Researcher: The target is an AAA family ATPase from Bifidobacterium breve, possibly just one domain of it: MARIDLMNNERARSFFDGDLDVSRILRNISLETGVPITTDTLVLLDEIQECPRALTALKYFCEDAREYHVIATGSYMGIARHAGRTRSAKSVR

The starting binder is an antibody Fv, with each chain numbered sequentially: VH: EVQLVESGGGLVQPGGSLRLSCAASGFTYPIQEMHWVRQAPGKGLEWVAYINPGFRKTYYADSVKGRFTISADTSKNTAYLQMNSLRAEDTAVYYCARYPLPDPDTYPPAGYWGQGTLVTVSS VL: DIQMTQSPSSLSASVGDRVTITCRASQSISYHLAWYQQKPGKAPKLLIYSTDRLQSGVPSRFSGSRSGTDFTLTISSLQPEDFATYYCQQDFYSPLTFGQGTKVEIK

Computed backbone of the complex, before any changes:
């Protein structure tokens, strides 16, 4: 499992500030966590409400990286502050 | 032992075509993120293209868009660079590179480069 | 496209000197910068990735730092084997641009 805490990791938040190329985002997560990322690896983006562009990146994971297992989590209160979106803990396919 | 080996360079006339290959060996996983980087004689490094075969996107430098196509054959663990409409300014040593990625056989992360293949575009 | 501007283009230094090379990005690239060393007739070798993370097997006299869009490679005590050309590269935005290089000569 490769877990990124978007609340407490400033470098990790910056992974989503560029052109949102999901293959480079996965490489950056892999380098930050020290975990090889394959289609069998669970990737967890924790506290995603702290990084709105990471929410945007989930769309690109679904479009361009469908065989990878990416899960986003966030607090209900954080989701409400980000325009009332429902919190989701489901993997993105 | 982990290796990247380029091939397919040579002399070609302007407007001609060449196909470069980068064969990867010794890695646990099939070929992943692969780049082509070129260096004209006496000049600096220029990034050319990148592919990750698990993704359906490819990326190119503006200087080669529309003329070069990067691809991969995961069954042969090989990346390719198809170069069409070659110009004199494409003359360079072409390197393939795997940027630092975690890999069970190569942990901690490491960057790997081939030795390069020379492409000369001359009339 | 992001322009990466290195300075100086070349320098000469003595063994034991502290050497600094700078690389300026034309816009923010956060921490997404790598440093490469290339010796004549050889492929480039990765020294530092993600601004300040030293690649395995690279001597600890090499270090990297950032101030805004200015990135610095430092060699704390130059050795004879450090004669080479050094390149920065950003990998935050496609195209993944290199600086023009800095040639280090040892006198």
């Amino acid at each position: 499992m490769a877990r990124i805490d978007l609340m407490n990791n400033e470098r990790a938040r910056s992974f989503f500030d560029g052109d949102l190329d999901v293959s480079r985002i996965l490489r950056n997560i892999s380098l930050e966590t020290g975990v090889p990322i394959t289609t069998d690896t669970l990737v967890l983006l924790d506290e995603i409400q702290e990084c709105p562009r990471a929410l945007t990146a989930l769309k690109y994971f679904c479009e361009d990286a469908r065989e990878y297992h990416v899960i986003a989590t966030g607090s209900y209160m954080g989701i409400a502050r980000h325009a009332g979106r429902t919190r989701s803990a489901k993997s993105v396919r | 032992e982990v290796q990247l080996v380029e091939s397919g360079g040579g002399l070609v006339q302007p407007g001609g075509s060449l196909r470069l290959s980068c064969a990867a060996s010794g890695f646990t996983y099939p070929i992943q993120e692969m780049h082509w980087v070129r260096q004209a004689p006496g000049k600096g490094l220029e990034w050319v293209a990148y592919i990750n075969p698990g993704f359906r996107k490819t990326y190119y430098a503006d200087s080669v868009k529309g003329r070069f196509t990067i691809s991969a054959d995961t069954s042969k663990n090989t990346a390719y660079l198809q170069m069409n409409s070659l110009r004199a300014e494409d003359t360079a040593v072409y390197y393939c590179a795997r940027y630092p990625l975690p890999d069970p056989d190569t942990y901690p992360p490491a960057g790997y480069w081939g030795q390069g293949t020379l492409v000369t575009v001359s009339s | 496209d992001i322009q990466m501007t290195q300075s100086p283009s070349s320098l000469s230094a003595s063994v034991g000197d502290r050497v600094t090379i700078t690389c300026r990005a034309s816009q923010s690239i956060s921490y997404h910068l790598a440093w490469y060393q290339q010796k004549p007739g050889k492929a480039p070798k990765l020294l530092i990735y993600s601004t300040d993370r030293l690649q395995s097997g690279v001597p600890s006299r090499f270090s990297g730092s950032r101030s805004g869009t200015d990135f610095t490679l430092t060699i704390s005590s130059l050795q004879p084997e450090d004669f080479a050309t050094y390149y920065c590269q950003q990998d935050f935005y496609s195209p993944l641009t290199f600086g023009q290089g800095t040639k280090v000569e040892i006198k």

Where does it sit?

Modeller: On a largely helical surface of the target. The site includes a charged stretch from E10 to D17, a loop with G18, D19 and D21, a helix from V22 to E32, a loop from G34 to T38, and a patch around D64, A65 and Y68. All structures and binding effects here are computed, with none measured. Each variant is compared with the incumbent, the best design so far.

Researcher: Light S94, in CDR-L3, hydrogen bonds to the target's R24 and makes a backbone hydrogen bond with D19. What does S94Y do?

Modeller: Predicted binding is essentially unchanged. The tyrosine only grazes the target's D19 and D21. The serine's bonds disappear, as does the one from heavy Y50 to target D21, and the contacts don't explain why this costs so little. The starting design remains the incumbent.

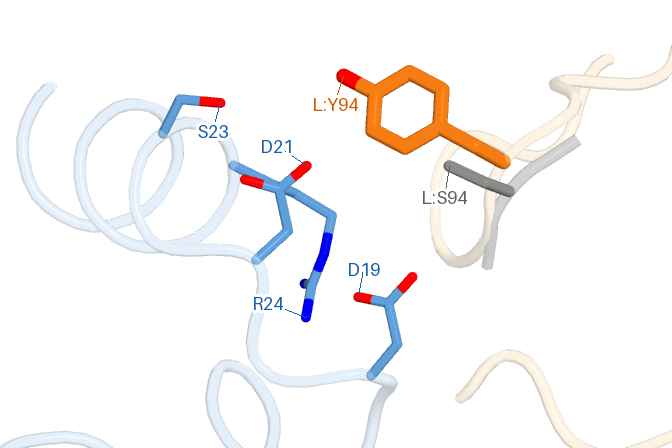
Light S94Y beside target D19, D21, S23 and R24, with the old side chain gray, the new one orange and target residues blue. In every panel, a dashed line is a polar contact in that particular model; the text counts only contacts that most of the models share.

Researcher: Nearby, light L96 rests against the target's R24. How about L96I?

Modeller: It makes little difference to predicted binding and is not kept. The isoleucine has no lasting contact with the target, while heavy K57 switches its salt bridge from target D64 to D21. The leucine's contact seems dispensable.

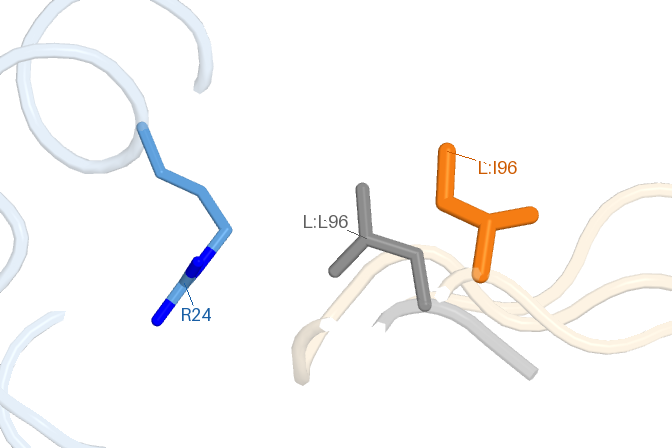
Light L96I with target R24.

Researcher: In CDR-H3, heavy P109 lies against the target's L31. What happens with P109H?

Modeller: The mutation is expected neither to help nor to hurt, so proline stays. The histidine fails to hold that contact, but heavy P100 now meets target L31, perhaps covering the same hydrophobic surface.

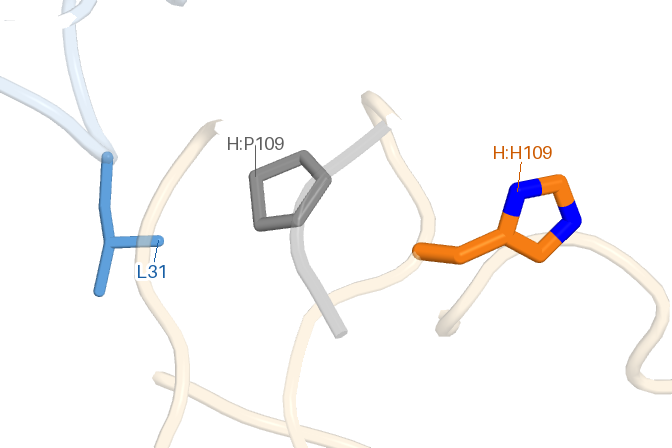
Heavy P109H with target L31.

Researcher: Heavy P104, in the same loop, only brushes the target's P36. And P104W?

Modeller: It is predicted to diminish binding and is dropped. The tryptophan does settle against target P36, but heavy E33 loses its packing against target R27, and hydrogen bonds from heavy Y50 to target D21 and light S94 to target D19 vanish. A bulky ring replacing a rigid proline may alter the loop or shift the binder. Since the neutral light S94Y shares those losses, they cannot be the whole explanation.

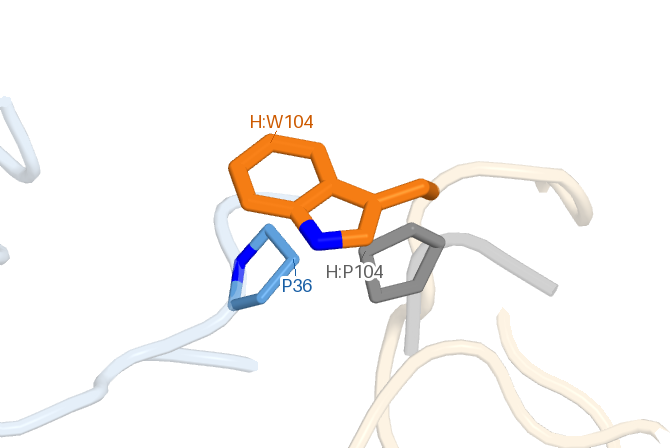
Heavy P104W with target P36.

Researcher: Heavy Y99 makes only glancing contact with the target's R27. What comes of Y99Q?

Modeller: Predicted binding stays about level, and the incumbent stands. Glutamine is just as marginal a partner for target R27. Other contacts shuffle, with heavy K57 gaining a salt bridge to target D21 and heavy Y50 losing its hydrogen bond there. The aromatic ring appears to contribute little in this setting.

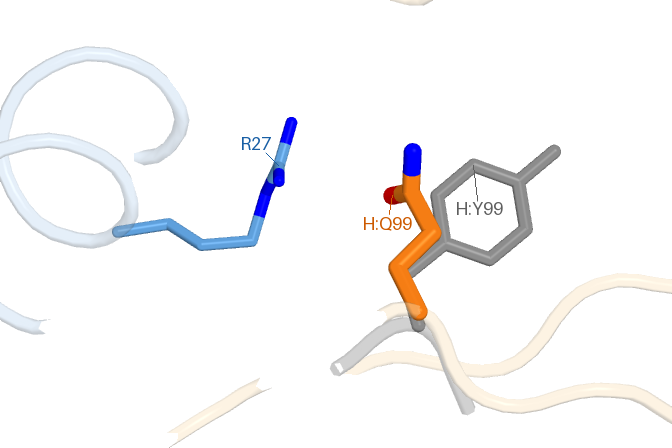
Heavy Y99Q with target R27.

Researcher: Light F92 lies over the target's D17 and G18. What about F92T?

Modeller: Predicted binding is effectively unchanged, so phenylalanine is retained. The ring's packing goes, and the threonine makes a backbone hydrogen bond with target R24 while neighbouring light D91 loses its own. That looks like an exchange of partners with little net value.

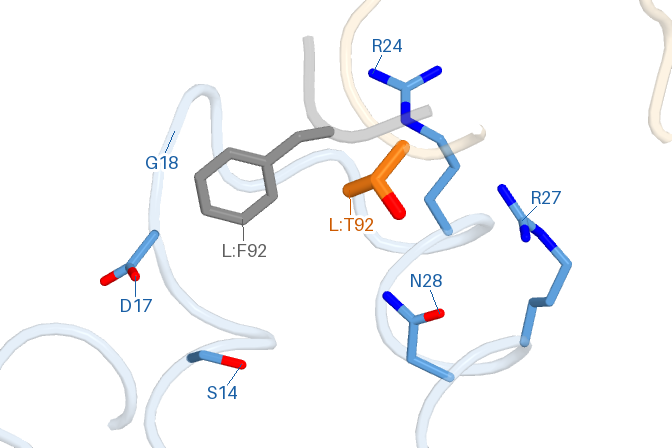
Light F92T with target S14, D17, G18, R24, R27 and N28.

Researcher: In CDR-L2, light D52 forms a salt bridge with the target's R11. How does D52T fare?

Modeller: It is expected to hurt, and the aspartate stays. Threonine makes no stable contact with the target. Light R53 gains a hydrogen bond to the backbone of target L31, while heavy Y59 loses one to target D21. The missing charge is the likely cause: the aspartate pairs with target R11 and may also ease the repulsion between that arginine and light R53.

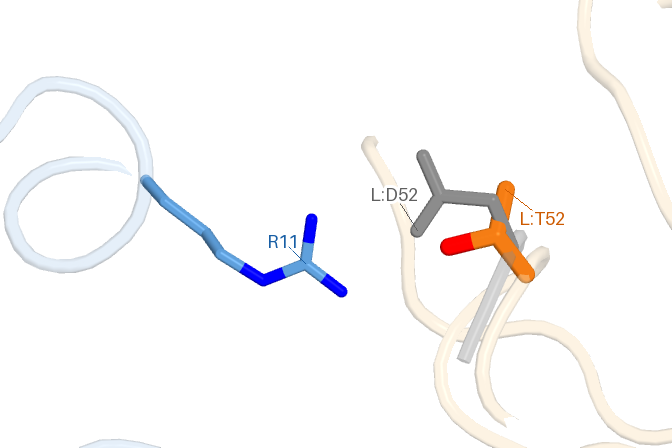
Light D52T with target R11.

Researcher: Heavy P102 nestles among the target's S30, L31, G34, V35 and P36. What does P102V do?

Modeller: No real change in binding is predicted, and it is not adopted. Valine reaches the same target residues, although heavy L101 slips off target R27. This spot seems to accept a compact nonpolar side chain with or without proline's ring.

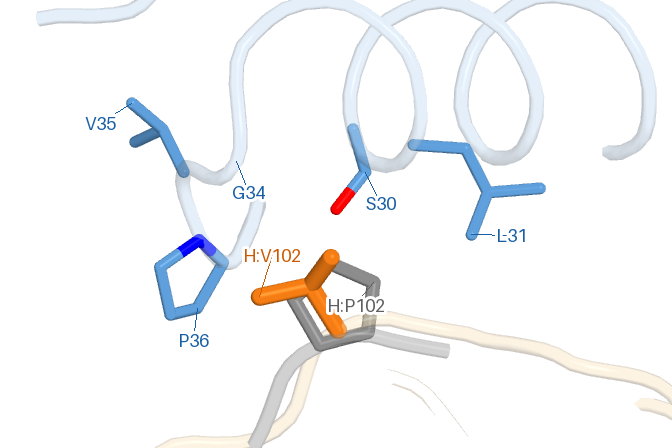
Heavy P102V with target S30, L31, G34, V35 and P36.

Researcher: In CDR-L1, light S30 hydrogen bonds to the target's S14. What is the effect of S30R?

Modeller: It is predicted to boost binding, and this variant becomes the incumbent. The arginine lies along target S14 and forms salt bridges with E10 and D17. Next door, light Y31 gains packing and a hydrogen bond with target E10. A long, positive side chain can reach acidic groups that serine cannot, which probably outweighs the lost hydrogen bond from light S94 to target R24 and the lost packing of heavy E33 on target R27.

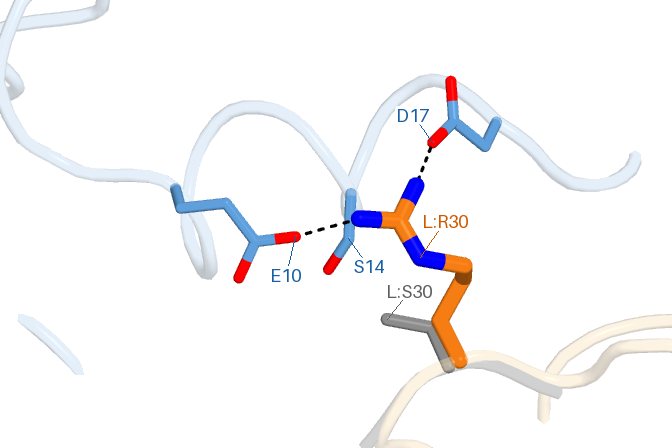
Light S30R with target E10, S14 and D17.

Researcher: With light R30 in place, consider light Y93, which sits against the target's G18 and D19. What about Y93N?

Modeller: Predicted binding is improved, so the incumbent now carries both mutations. Asparagine keeps the packing and adds a hydrogen bond to the backbone of target D19. Light S94 regains its bond to target R24, and new ones join light H32 to the backbone of target S14 and heavy N52 to target S23, though heavy Y50 stops packing on target R24. The smaller side chain may let the binder settle more closely around this loop.

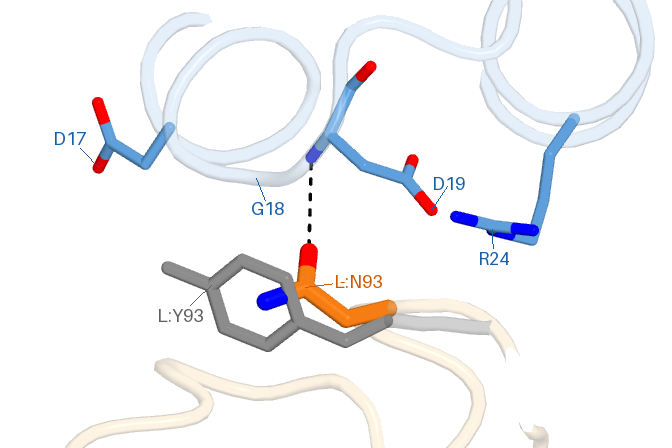
Light Y93N with target D17, G18, D19 and R24.

Researcher: In CDR-H2, heavy F55 is surrounded by the target's V22, S23, L26, A65 and Y68. How does F55N do?

Modeller: Predicted binding is sharply reduced, and the variant is discarded. Asparagine leaves that pocket, touching target D64 and hydrogen bonding to its backbone instead. Neighbouring heavy R56 loses its own packing and backbone bond with target D64. A small polar amide is probably a poor substitute for a ring buried against mostly hydrophobic side chains.

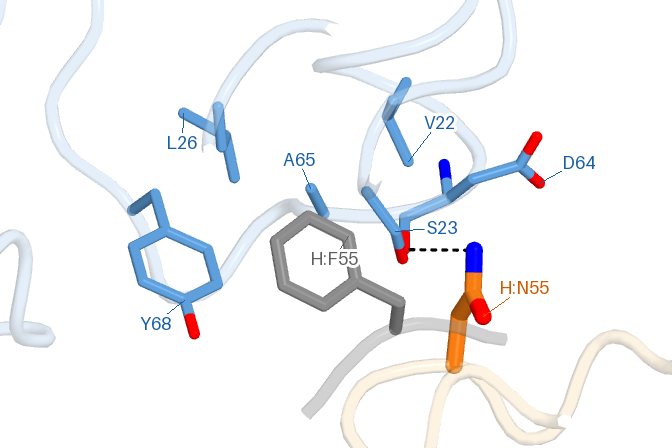
Heavy F55N with target V22, S23, L26, D64, A65 and Y68.

Researcher: In the incumbent, light S94 hydrogen bonds with the target's D19 and R24. What does S94Q give?

Modeller: It is expected to hurt badly, so serine stays. Glutamine hardly reaches either partner. Heavy Y50 moves its hydrogen bond from target D21 to S23, and bonds from heavy N52 to target S23 and heavy R56 to target D64 are lost. Size alone is an unlikely explanation, because the larger tyrosine is tolerated in the starting design. The incumbent may depend more on this serine, but the two variants differ in both side chain and background, so that is uncertain.

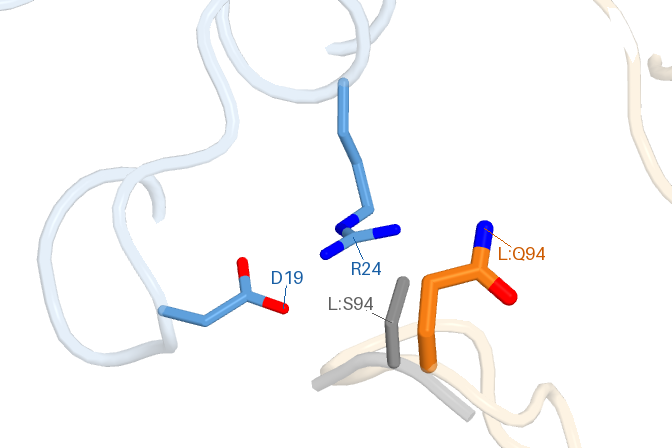
Light S94Q with target D19 and R24.

Researcher: Back at heavy F55, with its ring among the target's V22, S23, L26, A65 and Y68, what about F55T?

Modeller: This is predicted to diminish binding, though less severely than asparagine, and phenylalanine is kept. Threonine still touches target V22 and A65 and hydrogen bonds to S23, but misses L26 and Y68. Heavy R56 again loses its hold on target D64. Taken together, these variants suggest that predicted binding follows how fully the pocket is filled, and that a hydrogen bond does not make up the difference.

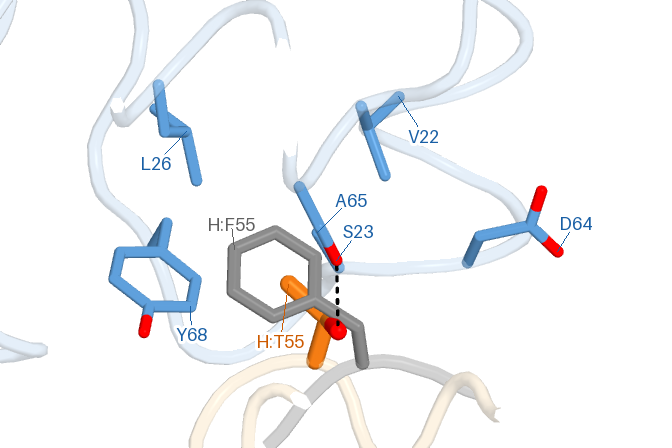
Heavy F55T with target V22, S23, L26, D64, A65 and Y68.

Researcher: Light R53 makes a salt bridge with the target's E32 but sits near the like charge of R11. What does R53W do?

Modeller: Predicted binding barely moves, and the incumbent holds. Tryptophan only skims target R11, L31 and E32, while light S50 gains a hydrogen bond to target R11. Removing an attraction and a repulsion together may roughly cancel out.

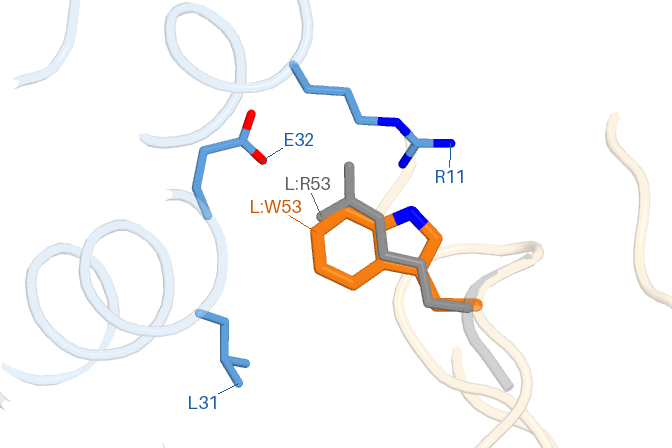
Light R53W with target R11, L31 and E32.

Researcher: Heavy P108 has no persistent contact with the target. And P108E?

Modeller: It leaves predicted binding about the same and is not carried forward. The glutamate finds no partner on the target either, so its charge presumably has little to act on. Some contacts shift elsewhere, including heavy Y29 leaving target T38.

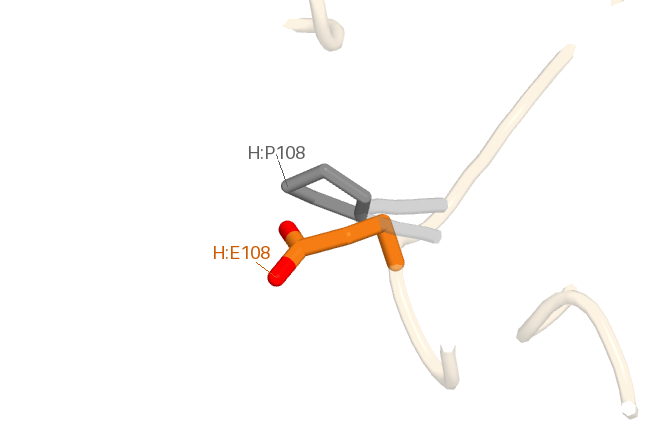
Heavy P108E, with no target residue near enough to be drawn.

Researcher: Light N93 touches the target's G18 and D19 and hydrogen bonds to the D19 backbone. How does N93I compare?

Modeller: It is expected to do about as well, and asparagine remains. Isoleucine keeps the packing without the hydrogen bond, while light S50 and R53 gain contacts with target R11. This suggests the bond is not essential, and that asparagine's advantage over tyrosine may owe more to size.

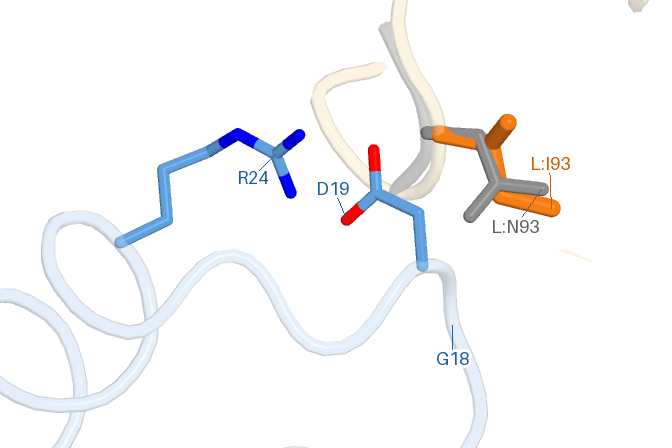
Light N93I with target G18, D19 and R24.

Researcher: Heavy R56 lies against the target's D64, bonds to it backbone to backbone, and is close to the positive R66. What about R56N?

Modeller: Predicted binding is largely unchanged, so the incumbent stays. Asparagine preserves the backbone bond, which needs no particular side chain. The packing and the nearby like charge both go, possibly offsetting each other.

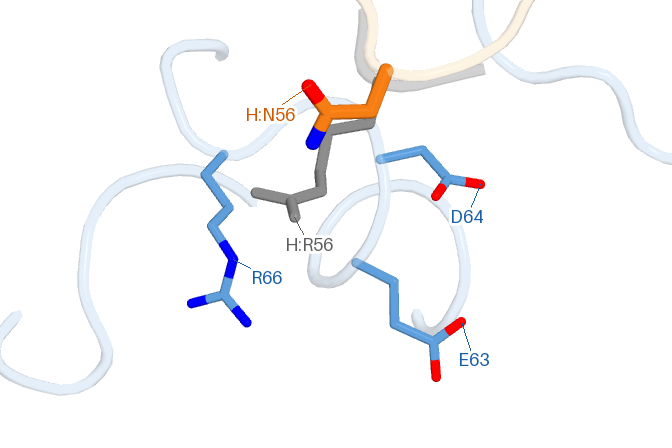
Heavy R56N with target E63, D64 and R66.

Researcher: Which design comes out best overall?

Modeller: The one carrying light S30R and Y93N. Its predicted binding is greatly improved over the start, and its interface is modelled with confidence: VH: EVQLVESGGGLVQPGGSLRLSCAASGFTYPIQEMHWVRQAPGKGLEWVAYINPGFRKTYYADSVKGRFTISADTSKNTAYLQMNSLRAEDTAVYYCARYPLPDPDTYPPAGYWGQGTLVTVSS VL: DIQMTQSPSSLSASVGDRVTITCRASQSIRYHLAWYQQKPGKAPKLLIYSTDRLQSGVPSRFSGSRSGTDFTLTISSLQPEDFATYYCQQDFNSPLTFGQGTKVEIK

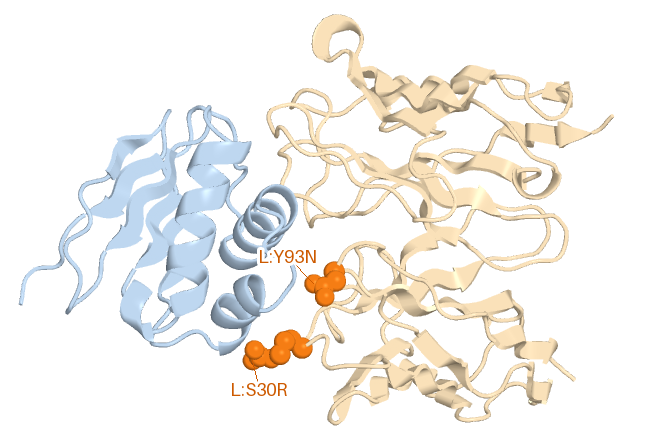
The whole final complex, with the target pale blue, the binder pale orange and side chains that differ from the start as orange spheres.

Researcher: So what does this target want from a binder?

Modeller: The predictions favor a large hydrophobic ring at heavy 55, filling the pocket lined by target V22, L26, A65 and Y68. They also favor matched charges around the target's E10 to D17 stretch: arginine at light 30 for E10 and D17, and aspartate at light 52 for R11. Against the target's G18 and D19, a medium-sized side chain suits light 93, whether asparagine or isoleucine, with serine beside it at light 94. Heavy 102 takes either proline or valine against the target's S30 to P36 surface. Heavy E33 and light D91 form salt bridges with target R27, though their importance is untested.

The predictions argue against small polar residues at heavy 55, removing the charge at light 52, tryptophan at heavy 104, and glutamine at light 94 in the improved design.